Side-chain changes in a nanobody against N-(5'-phosphoribosyl)anthranilate isomerase

The target sequence, from an alphaproteobacterial N-(5'-phosphoribosyl)anthranilate isomerase: MSGQIWTMFAATSPFSPEIWLRDVFDSKAVTHGQVIRRKTRDIERYVGMQRFLDEVRQRGFQAVQNREQVIVFCNSAPIRRLV

The starting binder, a 120-residue nanobody numbered sequentially along its chain: QVQLVESGGGMVQPGGSLRLSCAASGFTFSDYYMSWVRRAPGKGPEWVSVISSGGDLTSYADSVEGRFTISRDNAKNTLYLQMNSLKPEDTALYYCARISDDPDEPYDYWGQGTQVTVSS

This is the structural model for those sequences.
Amino acid sequence: MSGQIWTMFAATSPFSPEIWLRDVFDSKAVTHGQVIRRKTRDIERYVGMQRFLDEVRQRGFQAVQNREQVIVFCNSAPIRRLV
Amino acid sequence: QVQLVESGGGMVQPGGSLRLSCAASGFTFSDYYMSWVRRAPGKGPEWVSVISSGGDLTSYADSVEGRFTISRDNAKNTLYLQMNSLKPEDTALYYCARISDDPDEPYDYWGQGTQVTVSS
């Protein structure tokens, strides 16, 4: 089993960044102001972190990174660290 | 340990249909994008399709778009490929592959593959 050709094909993004972002930010969880979680790897692979964070900022949301995931608070309420 | 087991391959005539399944275990299936990849005799691997972790976003190679449908059932930890209007050039060993956690690698785990043979 060889992975050399797999790396060539899967390294190309199969989704446009616009389609990927729409799938995330038009979801019910986001439109209802909930909290969402996405893997850092998926963000970087399909859209890039800078562009993802630009979308978060434009909507007035806040995000934090914890290990391999990004947590987005899909509302404008302040985040208060309790511990 | 991660395991991916493909099934549903077989022999069909041109124009026929098959449905492939991939049973996943040893990881949180619903956290991963999944892909189908095929290897035809004497050729290198060819990407077929990918599906997002929630199942809402899909993409297909031009050669199969309109004929194949990727889907998943996260409650059953199973990935599917519905193949319609099959052609002789679809003859290949079909693999279920998990999109890698490592951004430098597209896939990190594969099944053993299931053979699809399309011939008159």
């Amino acid at each position: 089993m060889s992975g050399q050709i797999w790396t060539m094909f899967a390294a190309t993004s199969p989704f446009s960044p616009e389609i990927w972002l729409r799938d995330v930010f038009d979801s019910k969880a986001v439109t209802h102001g909930q909290v969402i979680r996405r893997k850092t790897r998926d963000i970087e692979r399909y859209v890039g972190m800078q562009r993802f964070l630009d979308e978060v900022r434009q909507r007035g949301f806040q995000a934090v990174q914890n290990r391999e995931q990004v947590i987005v608070f899909c509302n404008s309420a302040p985040i208060r660290r309790l511990v | 340990q991660v395991q991916l087991v493909e099934s549903g391959g077989g022999m069909v005539q041109p124009g026929g249909s098959l449905r492939l399944s991939c049973a996943a275990s040893g990881f949180t299936f619903s956290d991963y994008y999944m892909s189908w990849v095929r290897r035809a005799p004497g050729k290198g691997p060819e990407w077929v399709s990918v599906i997002s972790s929630g199942g809402d976003l899909t993409s297909y190679a031009d050669s199969v778009e309109g004929r194949f449908t990727i889907s998943r059932d996260n409650a059953k930890n199973t990935l599917y490929l519905q193949m319609n209007s099959l052609k002789p050039e679809d003859t290949a060993l079909y693999y279920c592959a998990r999109i890698s956690d490592d951004p430098d690698e597209p896939y990190d785990y594969w099944g053993q593959g299931t053979q699809v043979t399309v011939s008159s």

The site on the target combined hydrophobic loop residues, including Trp6, Pro14 and Phe15, with helical Trp20, Asp23, Asp42 and Tyr46 and a basic stretch of Arg37, Lys39, Arg41 and Arg45. The binder's CDR2 lay around Phe15, its CDR1 and CDR3 reached the basic stretch, and its framework met the target's N-terminal residues. All structures and binding outcomes here were computational predictions, and none was measured.

The first candidate carried Asp101Glu in CDR3, where the aspartate formed a salt bridge with target Arg41. The change seemed to hurt predicted binding, and the starting design was kept. The variant could not be placed reliably on the target. Since the charge was unchanged, the extra methylene may have fitted poorly in this setting.

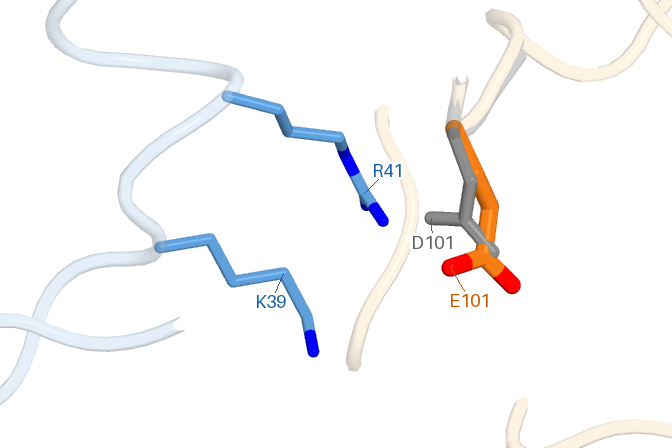
Asp101Glu near target Lys39 and Arg41, with the old side chain gray, the new one orange and target residues blue. Throughout, dashed lines are the polar contacts of just the one model drawn; the text counts only contacts that most of the models share.

Thr58Val altered a CDR2 residue that only grazed target Phe15. Next to the starting design, this candidate was predicted to bind about equally well, and it was not kept. Valine grazed Phe15 too, suggesting that the threonine hydroxyl contributed little.

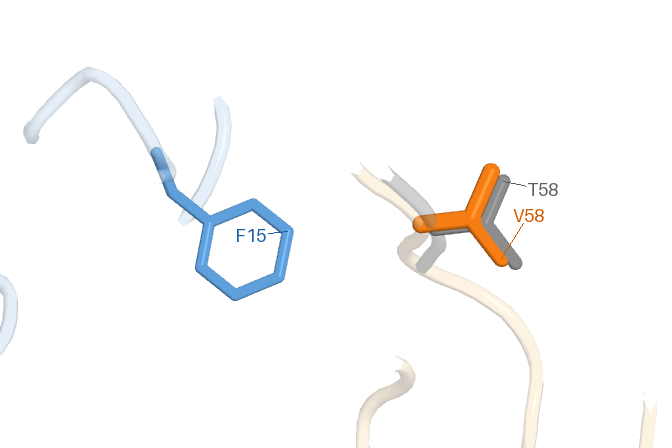
Thr58Val beside target Phe15.

Tyr33Trp enlarged a CDR1 residue that rested against target Phe15, Asp42 and Tyr46 and hydrogen-bonded to Trp20. Predicted affinity fell sharply, and the change was dropped. No dependable bound arrangement emerged. The indole was probably a poor fit for the space, and it lacked tyrosine's hydroxyl.

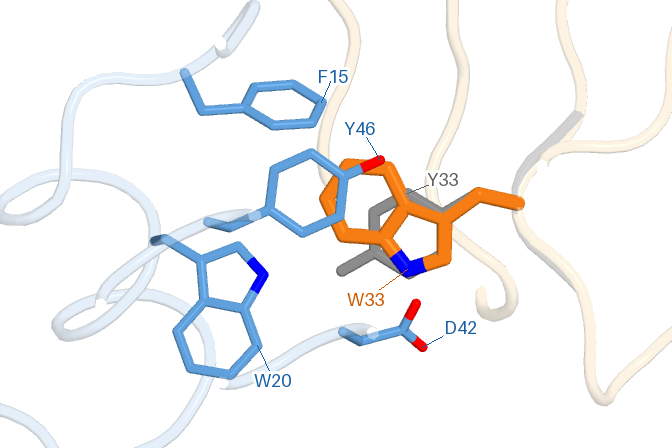
Tyr33Trp laid onto the earlier design's pose, among target Phe15, Trp20, Asp42 and Tyr46.

Asp56Ser removed a CDR2 carboxylate that sat close to another on target Asp23. Once it was made, the modelled interaction was strengthened, and this became the best design so far. Ser56 hydrogen-bonded to Asp23, so a repulsion had probably given way to an attraction. Elsewhere, binder Pro106 gained contact with target Met8, while binder Pro45 lost target Ile5.

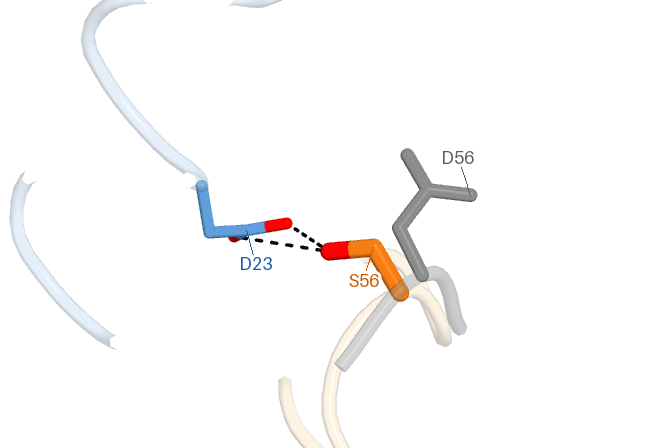
Asp56Ser beside target Asp23.

Asp101Glu was then made in the Ser56 design, where the aspartate had a salt bridge to target Lys39 and a backbone hydrogen bond with Arg41. The change left computed affinity about level and was not kept. The binder shifted, with Glu101 near the like charge of target Glu68 and contact with target Met8 lost. Binder Asp31 picked up bonds to Lys39 and Arg41, which may have offset these costs.

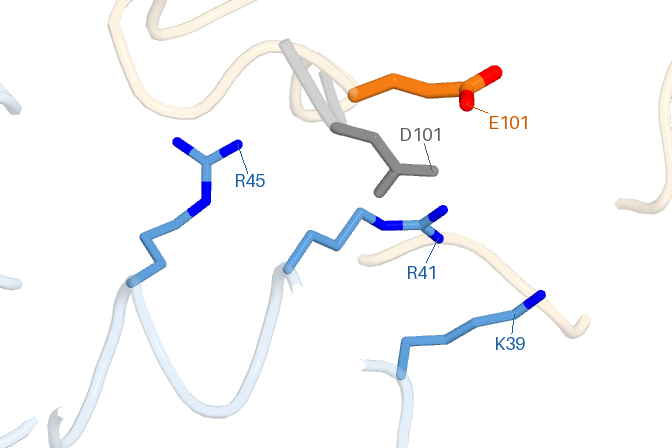
Asp101Glu with target Lys39, Arg41 and Arg45.

The next candidate combined Asp31Thr in CDR1 with Tyr107Phe in CDR3. The aspartate had paired with target Arg37, and the tyrosine had lain against target Trp6 and Met8. Together the changes seemed not to matter for predicted binding, and neither was carried forward. Thr31 made a backbone hydrogen bond with target Lys39, Phe107 retained Trp6, and binder Trp47 reached target Phe9. The gains may have balanced the lost salt bridge and Met8 contacts.

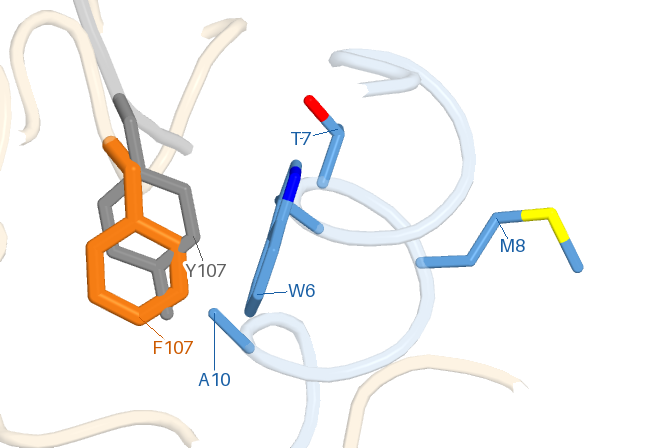
Tyr107Phe with target Trp6, Thr7, Met8 and Ala10.

Tyr33Val put a small branched side chain in place of the ring that touched target Phe15, Trp20, Asp42 and Tyr46. Compared with the best design so far, it was predicted to bind far worse and was set aside. The complex was too uncertain to interpret, but valine presumably could neither fill the space nor supply the hydrogen bond.

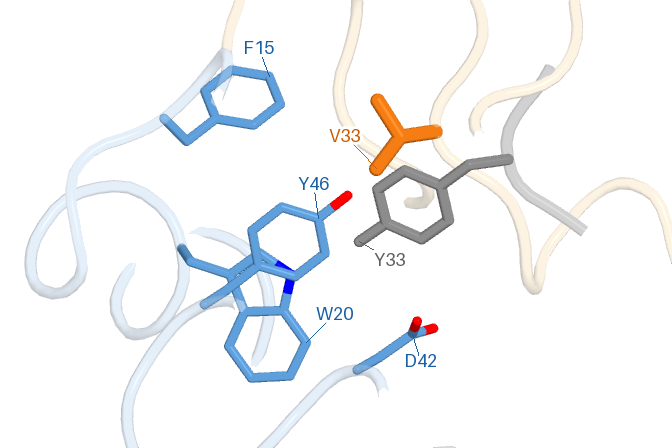
Tyr33Val among target Phe15, Trp20, Asp42 and Tyr46.

Tyr32His and Leu57Val came together. In CDR1, Tyr32 had only brushed target Lys39, whereas Leu57 in CDR2 had nestled against target Phe15, Trp20 and Asp23. The pair greatly weakened predicted affinity and was dropped, having given no trustworthy pose. Shortening the leucine was a plausible cause, although neither change was tested alone.

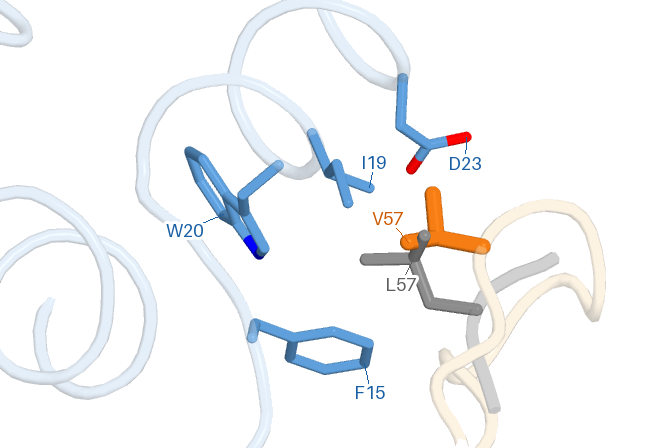
Leu57Val with target Phe15, Ile19, Trp20 and Asp23.

Ser100Arg changed a CDR3 residue that made a backbone hydrogen bond with target Arg45. With arginine in place, the modelled interaction was undermined, so serine stayed. The backbone bond survived, but binder Asp101 lost its salt bridge to target Lys39 and CDR3 lost target Met8, despite some new packing elsewhere. A long cationic side chain probably sat badly beside this basic stretch.

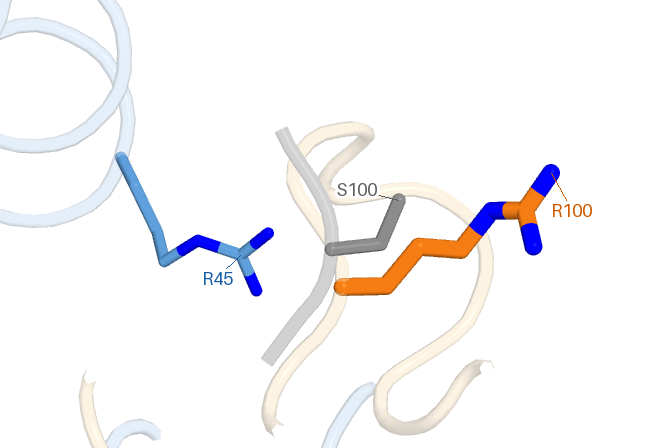
Ser100Arg beside target Arg45.

Asp31Leu replaced the CDR1 partner of target Arg37 with a hydrophobic residue. It decreased the binder's computed affinity and was not kept. Leucine still touched Arg37 but could not form the salt bridge, a likely part of the cost. The hydrogen bond from binder Ser59 to target Pro14 also disappeared, as did the contacts with target Met8.

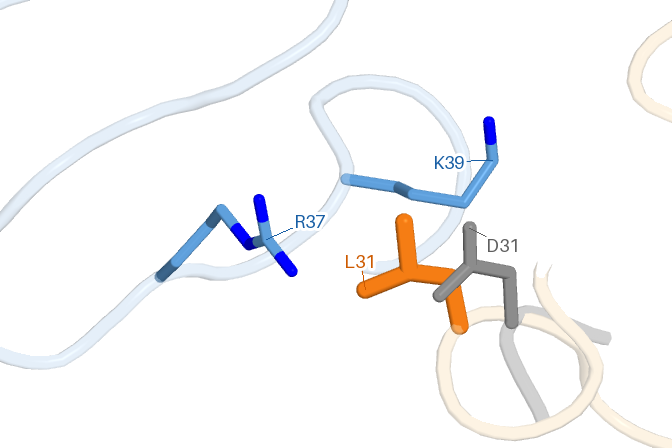
Asp31Leu with target Arg37 and Lys39.

Glu105Val altered a CDR3 residue with no consistent target contact. It appeared to make little difference to predicted binding, and glutamate was retained. Valine only skimmed target Arg45, as might be expected at the rim of the interface.

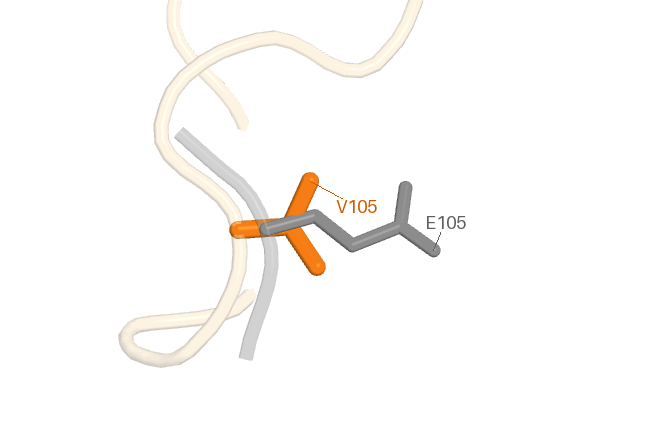
Glu105Val, with no target residue close enough to be drawn.

Ser59Phe replaced a CDR2 serine that lay against target Pro14 and Phe15 and hydrogen-bonded to the Pro14 backbone. This candidate was predicted to bind much worse than the best design so far and was discarded. Its position on the target was unresolved. The phenyl ring could not make that hydrogen bond and probably crowded the target loop.

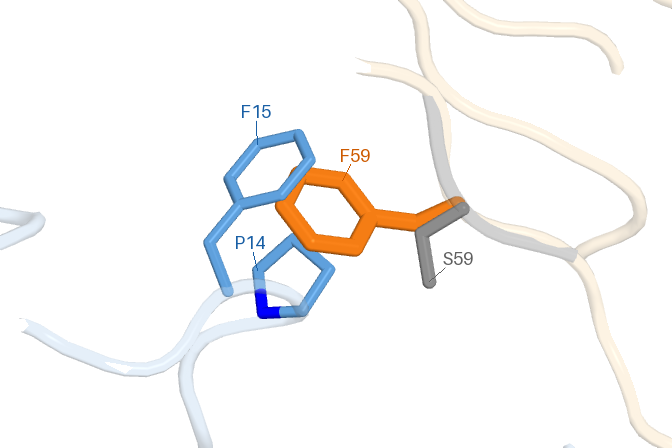
Ser59Phe laid onto the earlier design's pose, beside target Pro14 and Phe15.

Asp101Thr neutralized the CDR3 residue that bonded to target Lys39 and Arg41. It weakened computed affinity and was not adopted. Threonine rested against Arg41 with no salt bridge, and the target Met8 contacts were lost. Although binder Asp31 took over the pairing with Lys39, this basic stretch seemed to prefer an acid at binder position 101.

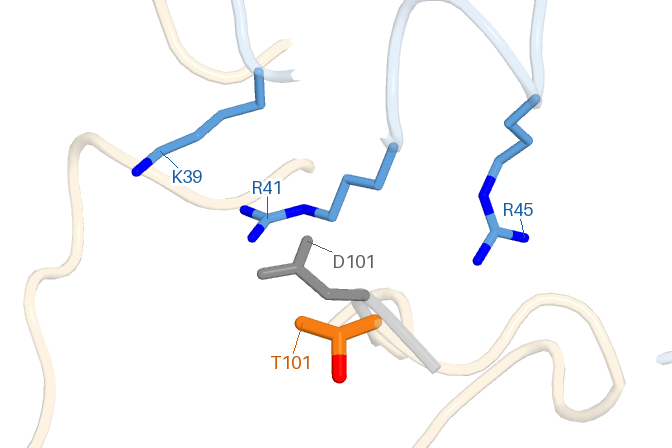
Asp101Thr with target Lys39, Arg41 and Arg45.

Leu57Asn was paired with Asp101Glu, changing both the leucine against target Phe15, Trp20 and Asp23 and the aspartate bonded to target Lys39 and Arg41. Once both were made, the modelled interaction was severely undermined, and the pair was dropped. There was no reliable complex from which to apportion the loss.

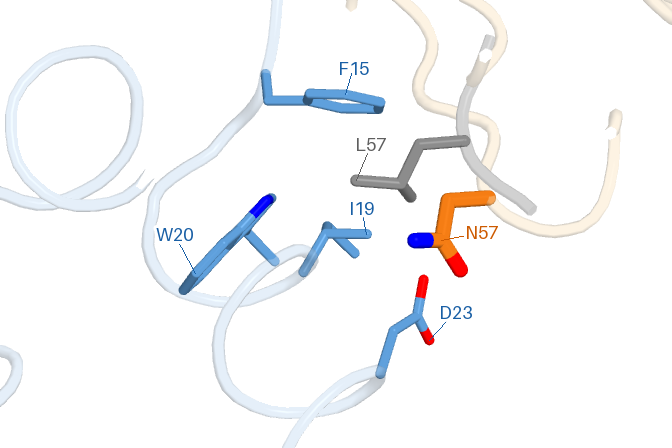
Leu57Asn with target Phe15, Ile19, Trp20 and Asp23.

Leu57Asn was next made alone, at the same contact with target Phe15, Trp20 and Asp23. It greatly decreased predicted affinity and was rejected, again without a settled pose. This change was therefore enough to account for the preceding result. Asparagine was close to leucine in size, so its polar amide was probably the poor match for the target's aromatic rings.

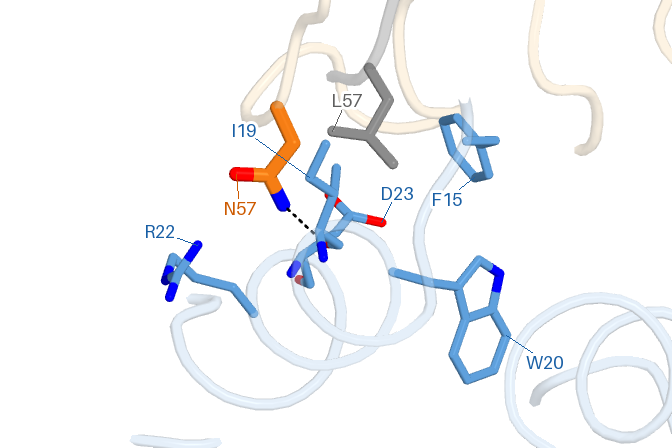
Leu57Asn with target Phe15, Ile19, Trp20, Arg22 and Asp23.

Ser100Ile returned to the CDR3 serine with the backbone hydrogen bond to target Arg45. It seemed to hurt predicted binding badly and was not kept. No clear binding mode was available to explain why. A bulky, beta-branched residue may have distorted the loop, which would fit with serine also outperforming arginine.

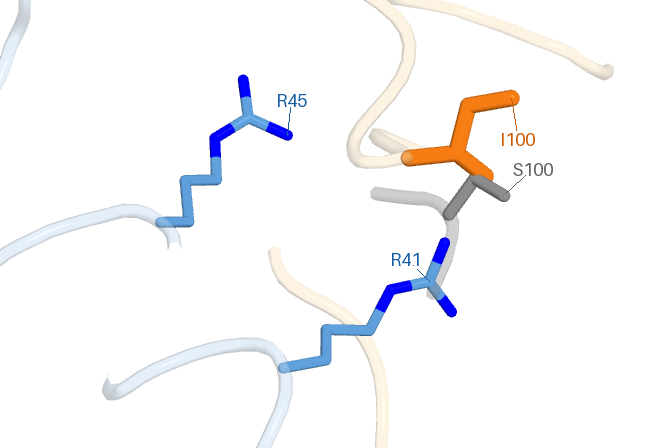
Ser100Ile near target Arg41 and Arg45.

Another candidate joined Asp101Glu with Pro106Gln in CDR3. The aspartate had bonded to target Lys39 and Arg41, and the proline had leaned on target Met8 and Phe9. The variant was predicted to bind better and became the best design so far. Glu101 formed a salt bridge with Arg41, Gln106 lightly touched target Trp6 and Arg45, and binder Asp31 gained a salt bridge to Lys39 and a backbone hydrogen bond with Arg41. Asp101Glu alone had been neutral in this background, so removing proline may have freed the loop to position the glutamate, but Pro106Gln was never tested separately.

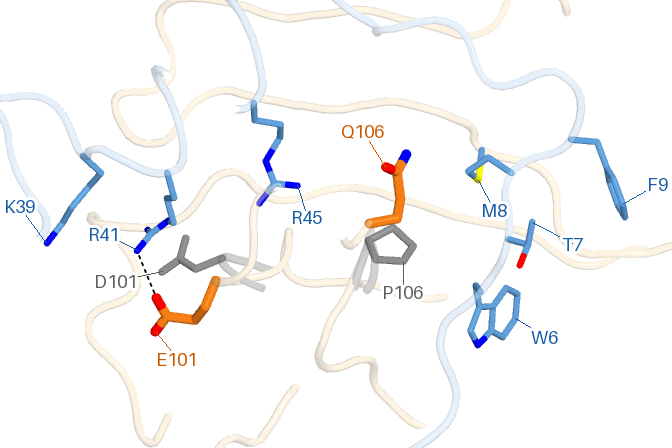
Pro106Gln and Asp101Glu with target Trp6, Met8, Phe9, Lys39, Arg41 and Arg45.

Ile99Glu introduced an acid where the CDR3 isoleucine lay against target Arg45. It improved predicted affinity and was carried forward. Glu99 kept that packing and added a salt bridge to Arg45 and a hydrogen bond to target Tyr46, while binder Pro103 gained contact with target Arg41. These gains apparently outweighed the nearby negative charge of target Asp42.

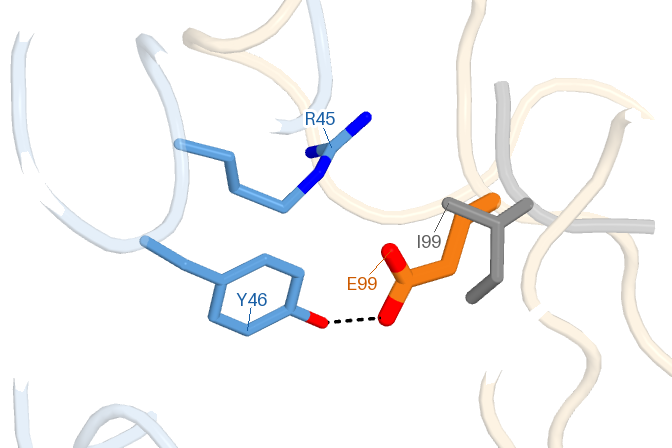
Ile99Glu with target Arg45 and Tyr46.

The best design overall carried Asp56Ser, Ile99Glu, Asp101Glu and Pro106Gln. It was predicted to bind far better than the start, with moderate confidence in the modelled interface.

Its sequence: QVQLVESGGGMVQPGGSLRLSCAASGFTFSDYYMSWVRRAPGKGPEWVSVISSGGSLTSYADSVEGRFTISRDNAKNTLYLQMNSLKPEDTALYYCARESEDPDEQYDYWGQGTQVTVSS

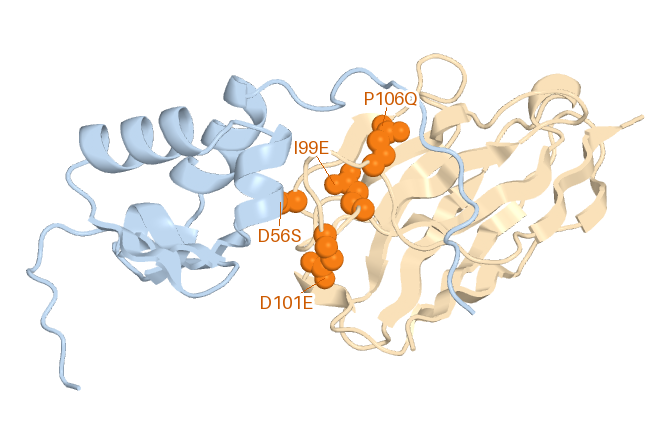
The whole final complex, with the target pale blue, the binder pale orange and side chains that differ from the start as orange spheres.

Taken together, the predictions favored a closely fitted core around target Pro14, Phe15 and Trp20. On the binder, that meant tyrosine at 33 for packing and a hydrogen bond, hydrophobic leucine at 57, and a small hydrogen-bonding serine at 59. Framework Val37, Pro45, Tyr95 and Trp110 covered target Trp6, though they were never varied. Around the core, the predictions favored matching the target's charges: neutral Ser56 opposite target Asp23, and acids at 31, 99 and 101 facing the basic stretch, with a small serine at 100. Glutamate at 101 was favored only alongside Gln106. Binder positions 58 and 105 tolerated valine without benefit. The changes to avoid were a larger or smaller residue at 33, a polar one at 57, bulk at 59 or 100, an acid at 56, and removal of the acid at 31 or 101 without enough compensating contacts.